# A nanobody against a Macrococcus DUF1033 family protein

The binder covers a patch of exposed aromatic side chains on a DUF1033 family protein from Macrococcus. Acidic loop residues border this patch, and the footprint extends onto a segment rich in cysteine, glutamate and aspartate. All structures and binding effects described here are computed rather than measured.

Target sequence: MFQIKIMRADYEGWWLFEDWQEKVVLTKTFETRAEFMAGYQKQLIDLRQQYPNEVIGKYNIHAFYKNCELEFCEECDEDVQIYHSVIPLENGDVLQDGKLCKCIN

Starting nanobody: QVQLQESGGGLVQAGGSLRLSCAKSGRNVKLHIMGWFRQAPGKEREFVAAINASGGSTNYADSVKGRFTILRDKGMNTAYLQMNSLEPEDTAVYYCAAVDASRPGEGGISFWGQGTQVTVSS

Computed backbone of the complex, before any changes:
Amino acid sequence: MFQIKIMRADYEGWWLFEDWQEKVVLTKTFETRAEFMAGYQKQLIDLRQQYPNEVIGKYNIHAFYKNCELEFCEECDEDVQIYHSVIPLENGDVLQDGKLCKCIN
Amino acid sequence: QVQLQESGGGLVQAGGSLRLSCAKSGRNVKLHIMGWFRQAPGKEREFVAAINASGGSTNYADSVKGRFTILRDKGMNTAYLQMNSLEPEDTAVYYCAAVDASRPGEGGISFWGQGTQVTVSS
């Protein structure tokens, strides 16, 4: 079973902080690797149309943001940047170390 | 322009506790993430703990969960590592690390401290 989880947080998804699953706002499920790879690529394309900034970090996890999407952090007494990250999973485990092939390039 | 300085290291008996501090000085930048790494002799530097800006989100290496606590003060200038139930395997140089909020996602740590030695005797 393959999944894509979209998380919204004040950190990029590759940090995988202990609360990352509490930040998930959308889950997509796929039965086959082929369906998953197509859906994953489509998700990245869709996010690129919505967000001007894209960064890629550890585990090849993509995070998207707009400079103006900020939230006030009372503990910081400042605004913090909000990120939207695409987390790929296989059988409940985050795909790590490049198991997801970026074969189109 | 930005410097991280660790303090609080030293020699301690197994089962003991230490608290490390990391203070930022220099240019006024916001630190998105702060964390701790460590390196034992002959080994690669390894992740220990990280904390987000608010202090509400943390992560720990499995080897330290339940024994170590990362904390961060209001104002984002200082991080702490409370180390309890220390074991000889925790002996290492401990490095403070931080990510500049203005450079999110450049794939790495923006600033490193010089390190502080922690030695746990049996």
């Amino acid at each position: 079973m393959f999944q894509i989880k979209i998380m919204r947080a004040d950190y990029e998804g590759w940090w995988l902080f202990e609360d990352w699953q509490e930040k998930v706002v959308l889950t997509k499920t796929f039965e086959t690797r082929a369906e998953f790879m197509a859906g994953y690529q489509k998700q990245l394309i869709d996010l690129r149309q919505q967000y001007p900034n894209e960064v890629i970090g550890k585990y090849n996890i993509h995070a998207f943001y707009k400079n103006c999407e900020l939230e006030f952090c009372e503990e910081c007494d400042e605004d913090v940047q909000i990120y939207h990250s695409v987390i790929p999973l296989e059988n409940g485990d985050v795909l790590q170390d490049g198991k997801l092939c970026k074969c189109i390039n | 322009q930005v410097q991280l300085q660790e303090s609080g290291g030293g020699l301690v008996q197994a089962g003991g506790s230490l608290r490390l501090s990391c203070a930022k000085s220099g240019r006024n930048v916001k630190l998105h993430i702060m964390g701790w790494f460590r390196q034992a002799p002959g080994k690669e530097r390894e992740f220990v703990a990280a904390i987000n800006a608010s202090g509400g989100s943390t992560n720990y290496a499995d080897s330290v969960k339940g024994r170590f606590t990362i904390l961060r003060d209001k104002g984002m200038n200082t991080a702490y590592l409370q180390m309890n139930s220390l074991e000889p395997e925790d002996t290492a140089v401990y490095y403070c690390a931080a990510v500049d909020a203005s450079r999110p996602g450049e794939g790495g740590i923006s600033f490193w401290g010089q390190g502080t030695q922690v030695t746990v005797s049996s």

Numbering is sequential along each chain and follows no antibody scheme. Target residues are always labelled as such, and all others belong to the binder.

At the start, I33, A50 and V99 cover the aromatic pair formed by target W15 and F17. CDR2 hydrogen-bonds to the surrounding loop, while K30 in CDR1 pairs with target E78. Each mutant is built on and compared with the working design, the best one so far.

## CDR1 and CDR2 along the acidic rim

The N52P/T58Y mutant shows reduced predicted binding. P52 still rests on target F17 but cannot donate the hydrogen bond that asparagine makes to target D10. Y58 keeps the backbone hydrogen bond to target E18 and adds packing there. Nearby, S57 leaves target Y11 and F17 for closer contact with target E18 and D19, and N59 loses a hydrogen bond. This rearrangement of CDR2 may be the cost, and the starting sequence stays.

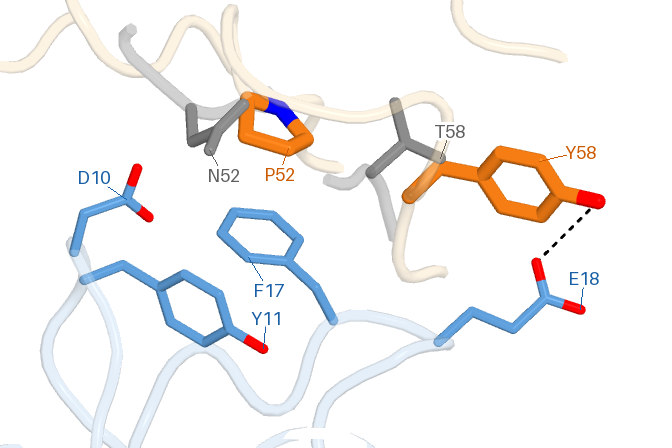
N52P and T58Y near target D10, Y11, F17 and E18, with old side chains gray, new ones orange and target residues blue. Each close-up shows one of several predicted models, with close polar atoms joined by dashes; only those that persist from model to model count as bonds in the text.

Binding is next evaluated for K30R/S54R, which is predicted to help. Where S54 only grazes the target, the longer, positive R54 forms salt bridges with target D10 and E75 and lies against target C73. R30 still packs against target E78, but trades the salt bridge for a hydrogen bond to the backbone of target D79. The new charge pairing is a plausible source of the gain, although neither mutation is tested alone. Both enter the working design.

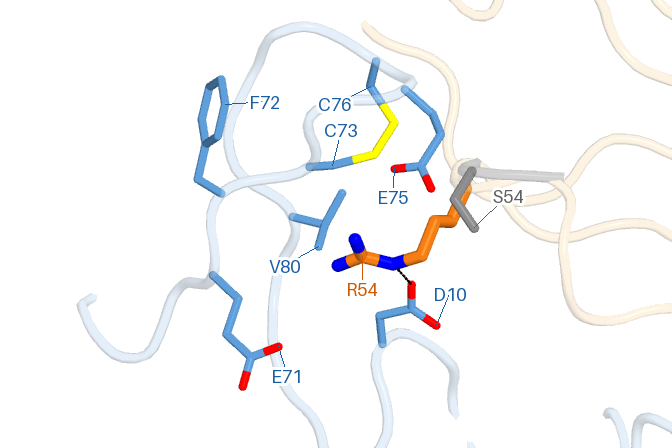
S54R beside target D10, C73 and E75.

Under H32Y/N52S, modelled binding is far worse. Y32 retains the histidine's contacts with target Y11 and E12. The shorter S52 loses the hydrogen bond to target D10 with nothing in exchange, and R54 loses its salt bridge to target E75. Either the bulkier ring or the smaller serine could be responsible, and both are dropped.

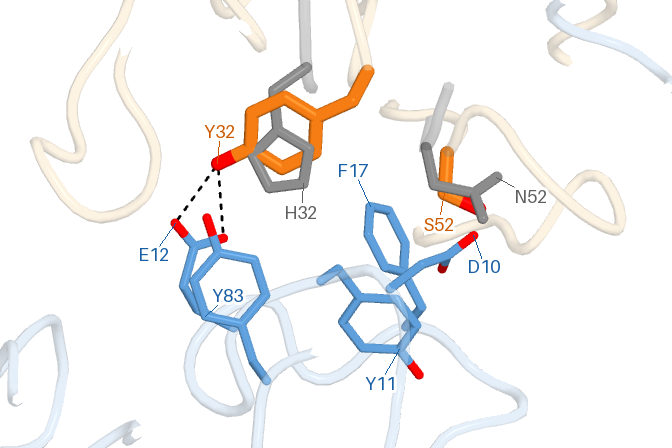
H32Y and N52S with target D10, Y11, E12 and F17.

In the modelled complex, S57R/G105Y is an affinity-reducing change. R57 forms a salt bridge with target D19, but leaves target Y11 and approaches the like charge of target K23. Y105 makes little contact. The binder shifts, gaining a salt bridge from R30 to target D77 while losing hydrogen bonds from R30, H32 and N52. The losses appear to outweigh the new charge pairs, so the working design stands.

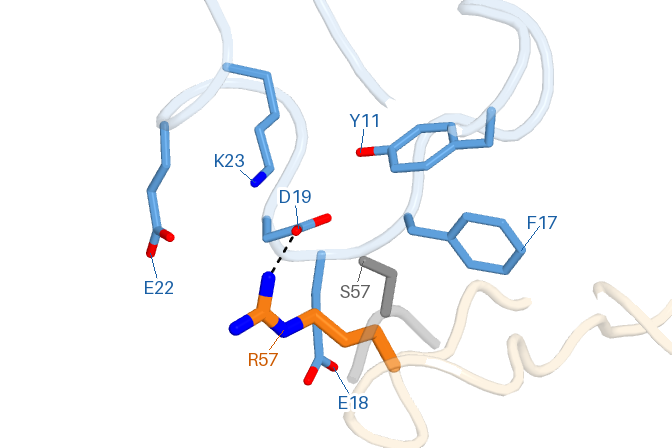
S57R among target Y11, F17, D19 and K23.

## Around target W15 and F17

I33F/N59A is worth a look because it sharply impairs predicted binding. F33 contacts the same rings as isoleucine, target W15 and F17. Alanine lacks the amide with which N59 hydrogen-bonds to the backbone of target W15 and L16. The binder also moves, and R30, H32 and N52 lose hydrogen bonds. Crowding at 33 and a missing anchor at 59 are both plausible causes, and neither mutation is kept.

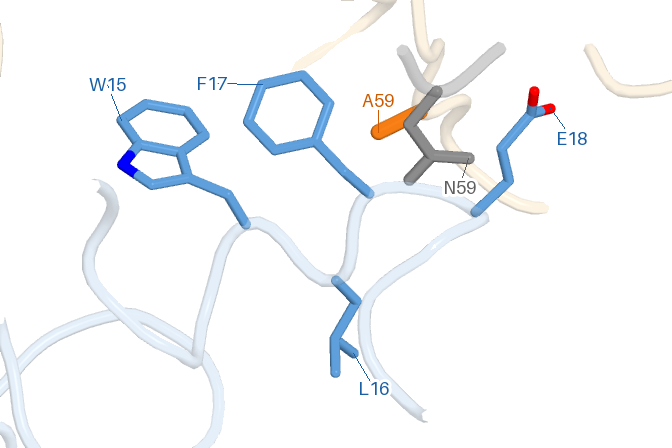
N59A next to target W15, L16 and F17.

Computed affinity following A50R/S57G turns out lower. R50 lies against target W15 and F17, as alanine does, but brings a charge with no evident partner. G57 gives up the serine's packing and its hydrogen bond to target D19, and N52 and N59 each lose a hydrogen bond too. Burying a charge and loosening the loop may both contribute. The mutant is set aside.

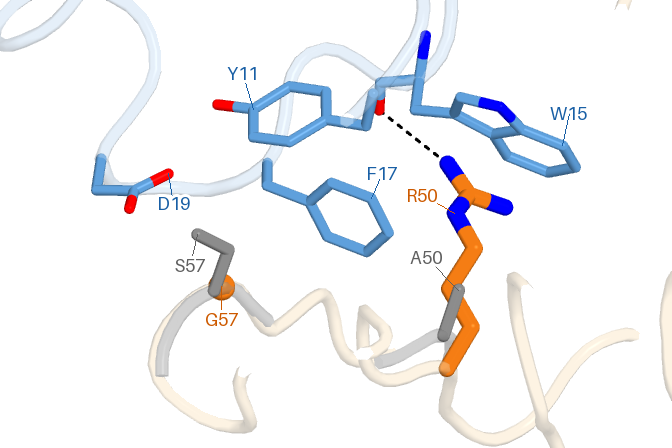
A50R and S57G with target Y11, W15, F17 and D19.

The I33N/V99L mutant shows greatly reduced binding in the prediction. Polar N33 leaves target W15 and F17 for target Y11 and E12, where H32 loses its contacts. L99, though larger than valine, only skims target W15. Both mutations remove nonpolar cover from the aromatic pair, which probably explains the drop, and neither carries forward.

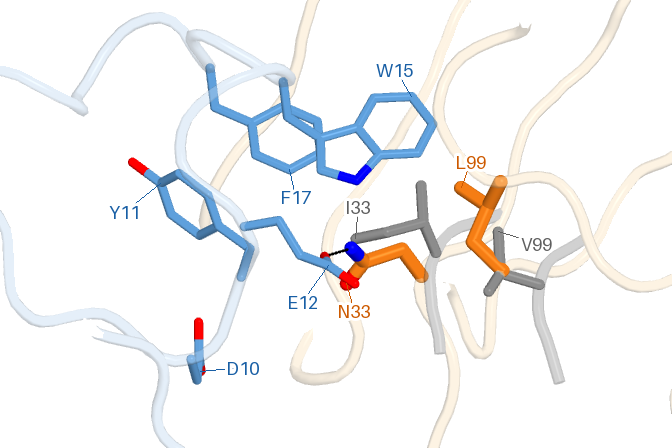
I33N and V99L around target Y11, E12, W15 and F17.

## CDR3 and its neighbours in CDR1 and CDR2

Evaluation of N52I/P104R predicts that it helps binding. I52 gives up the hydrogen bond to target D10 but packs against target Y11 as well as F17, a setting that suits a nonpolar side chain. R104 loses the proline's packing on target Y65 and Y83 and makes only glancing contacts. The binder settles differently, with H32 moving from target Y11 and E12 to hydrogen-bond with target D10. The added aromatic contact may drive the gain, but it cannot be separated from this shift. Both mutations join the working design.

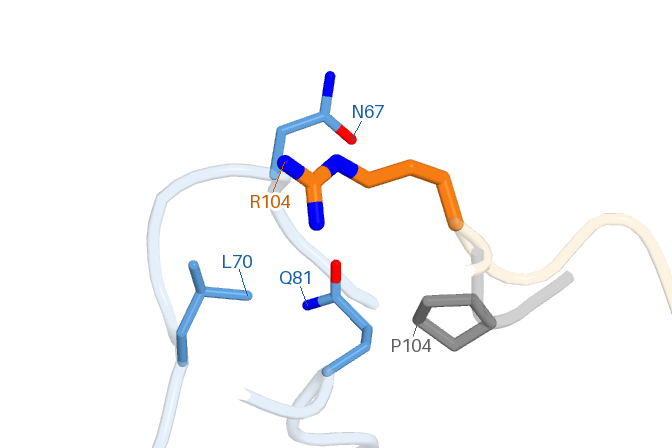
P104R near target N67, L70 and Q81, with the old binder superimposed on the new pose.

With L31R/V99P, binding is expected to be far worse. Position 31 remains at the margin, and P99 still contacts target W15, so the direct contacts explain little. Elsewhere, A101 loses its packing on target C76 and E78, and R30 loses a hydrogen bond. Proline may be distorting CDR3. The working design is unchanged.

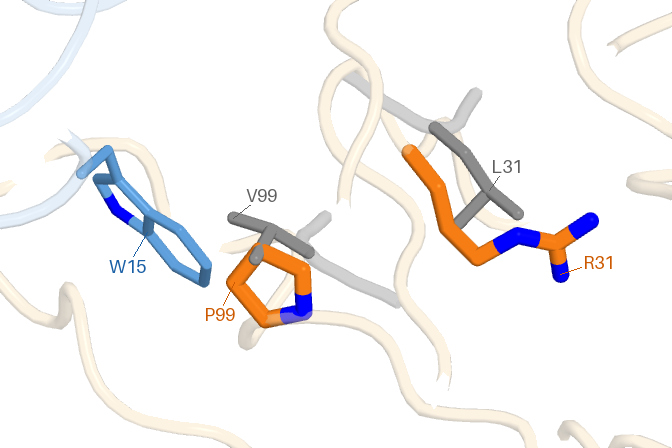
L31R and V99P, shown with target W15.

For the computed complex, I52L/G105S is roughly affinity-neutral. Leucine reaches target Y11 and F17 just as isoleucine does, which suggests that either shape fits. S105 stays peripheral, and R103 loses its links to target E12 and Y83 without an evident net cost. The working design keeps I52 and G105.

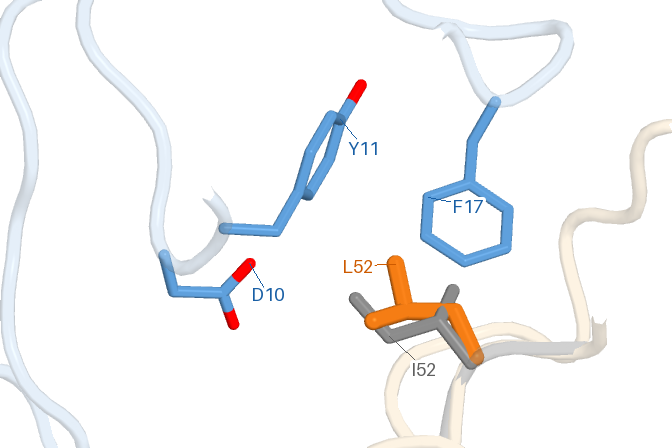
I52L beside target D10, Y11 and F17.

R54S/G105S deserves a look because it hardly moves predicted binding. S54 replaces the salt bridge to target D10 with a hydrogen bond and loses the contacts with target F72 and C73. Meanwhile, the S105 backbone bonds to target Y65 and S57 gains contact with target F17. Either these gains compensate or arginine matters little in this pose. The pair is not adopted.

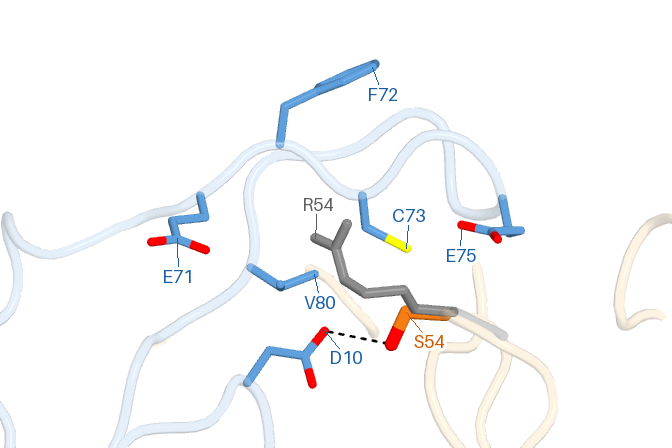
R54S facing target D10, F72 and C73.

Predicted affinity after I33K/A53V comes out lower. K33 keeps contact with target W15 and F17, reaches target Y11 and forms a salt bridge with target E12, while R103 loses its own bridge to that residue. V53 adds packing on target E75 and C76. The lysine may merely replace an existing charge pair while paying to shed water among aromatic rings. Both mutations are discarded.

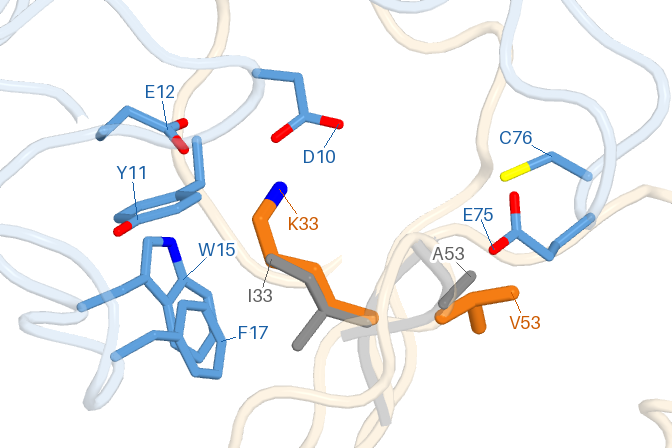
I33K and A53V with target E12, W15, F17, E75 and C76.

## The CDR2 turn and the edges of the site

The T58D/G107D mutant shows essentially unchanged predicted binding. D58 keeps the backbone hydrogen bond with target E18, but replaces the threonine's additional hydrogen bond with a close approach of like charges. D107 gains packing on target W14 and V55. These effects may cancel, and the working design stays as it is.

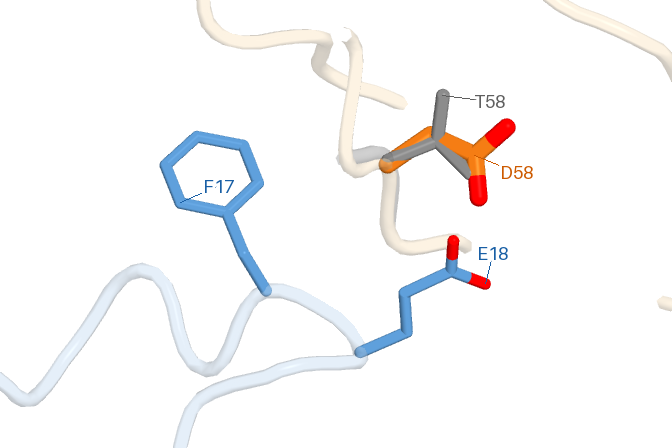
T58D alongside target F17 and E18.

Binding is computed for G55Y/S57K, which neither clearly helps nor hurts. Position 55 bonds to target E75 through its backbone, so tyrosine preserves the contact. K57 exchanges the serine's hydrogen bonds to the backbone of target E18 and D19 for packing against them, without forming a salt bridge. Neither mutation is retained.

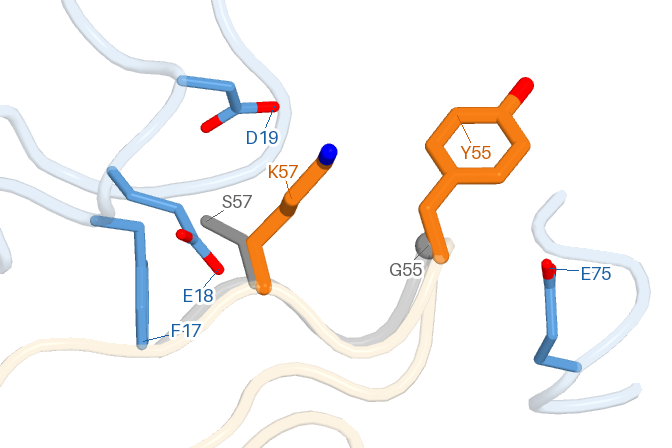
G55Y and S57K with target E18, D19 and E75.

Under I52V/R54Y, predicted binding is much worse. Valine, one carbon smaller, holds target F17 but no longer reaches target Y11. Y54 packs against target C73 but loses the polar contacts with target D10 and F72. The tolerated S54 still bonds to target D10, so losing that link altogether may matter, as may the reduced aromatic packing. The working design keeps I52 and R54.

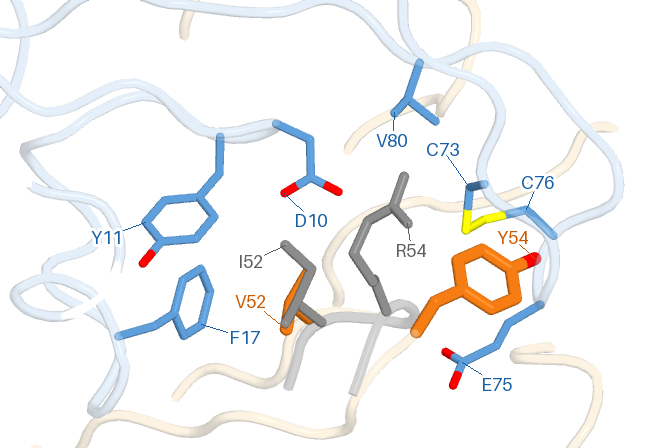
I52V and R54Y among target D10, Y11, F17 and C73.

In the predicted complex, L31I/G56S is an affinity-enhancing change. Like leucine, I31 only brushes target C76, and position 56 has no persistent contact before or after. S57 gains packing on target F17, while G55 and S57 lose hydrogen bonds. These contacts do not explain the gain, although replacing glycine could steady the turn. Both mutations are kept.

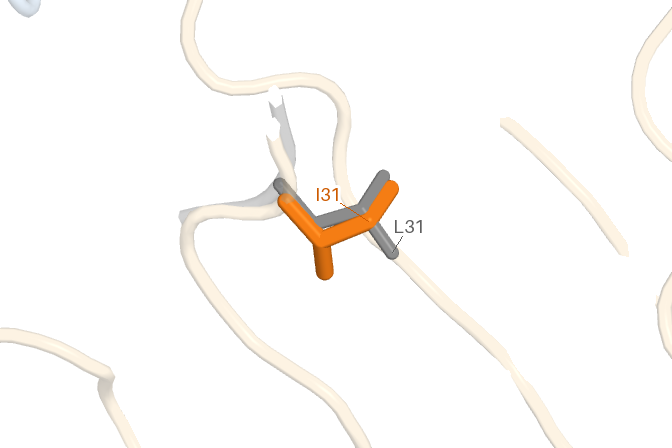
L31I, with no target residue close enough to be drawn.

## The whole interface

The best design carries K30R, L31I, N52I, S54R, G56S and P104R. It is predicted to bind far better than the start, and its interface is modelled with confidence.

Final nanobody: QVQLQESGGGLVQAGGSLRLSCAKSGRNVRIHIMGWFRQAPGKEREFVAAIIARGSSTNYADSVKGRFTILRDKGMNTAYLQMNSLEPEDTAVYYCAAVDASRRGEGGISFWGQGTQVTVSS

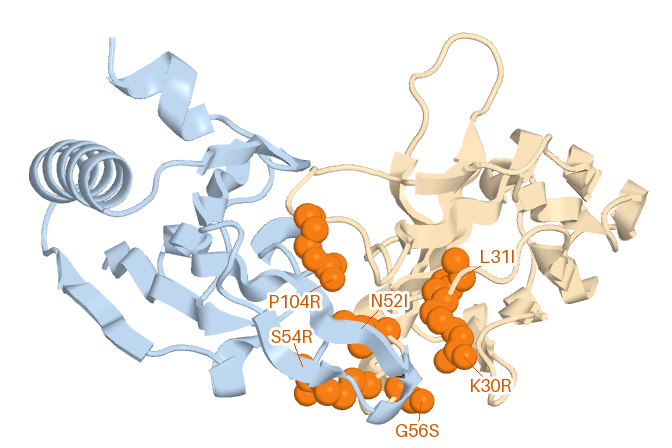
The final complex, with the target pale blue, the binder pale orange and side chains that differ from the start as orange spheres.

The predictions favor nonpolar cover over target Y11, W15 and F17, supplied by I33, F47, A50, I52, V99 and I109. Because mutations come in pairs, preferences at single positions remain inferences. Position 52 does best with isoleucine or leucine, which span two target rings. Every mutant that replaces I33, A50 or V99 fares worse.

Around this core, the predictions favor hydrogen-bond donors and well-placed positive charges. H32 and N59 bond to the target backbone, while R30, R54 and R103 pair with target D77, D10 and E12, respectively. Serine also appears acceptable at 54, and positions 55, 58, 105 and 107 tolerate some variation.

The changes to avoid, on these predictions, are charged or polar residues against the aromatic pair at 33 and 50, extra bulk at 33, and short side chains at 52 that neither reach target Y11 nor bond to target D10. Although the surface is acidic, an added salt bridge is not enough to improve predicted binding when existing contacts are lost along with it.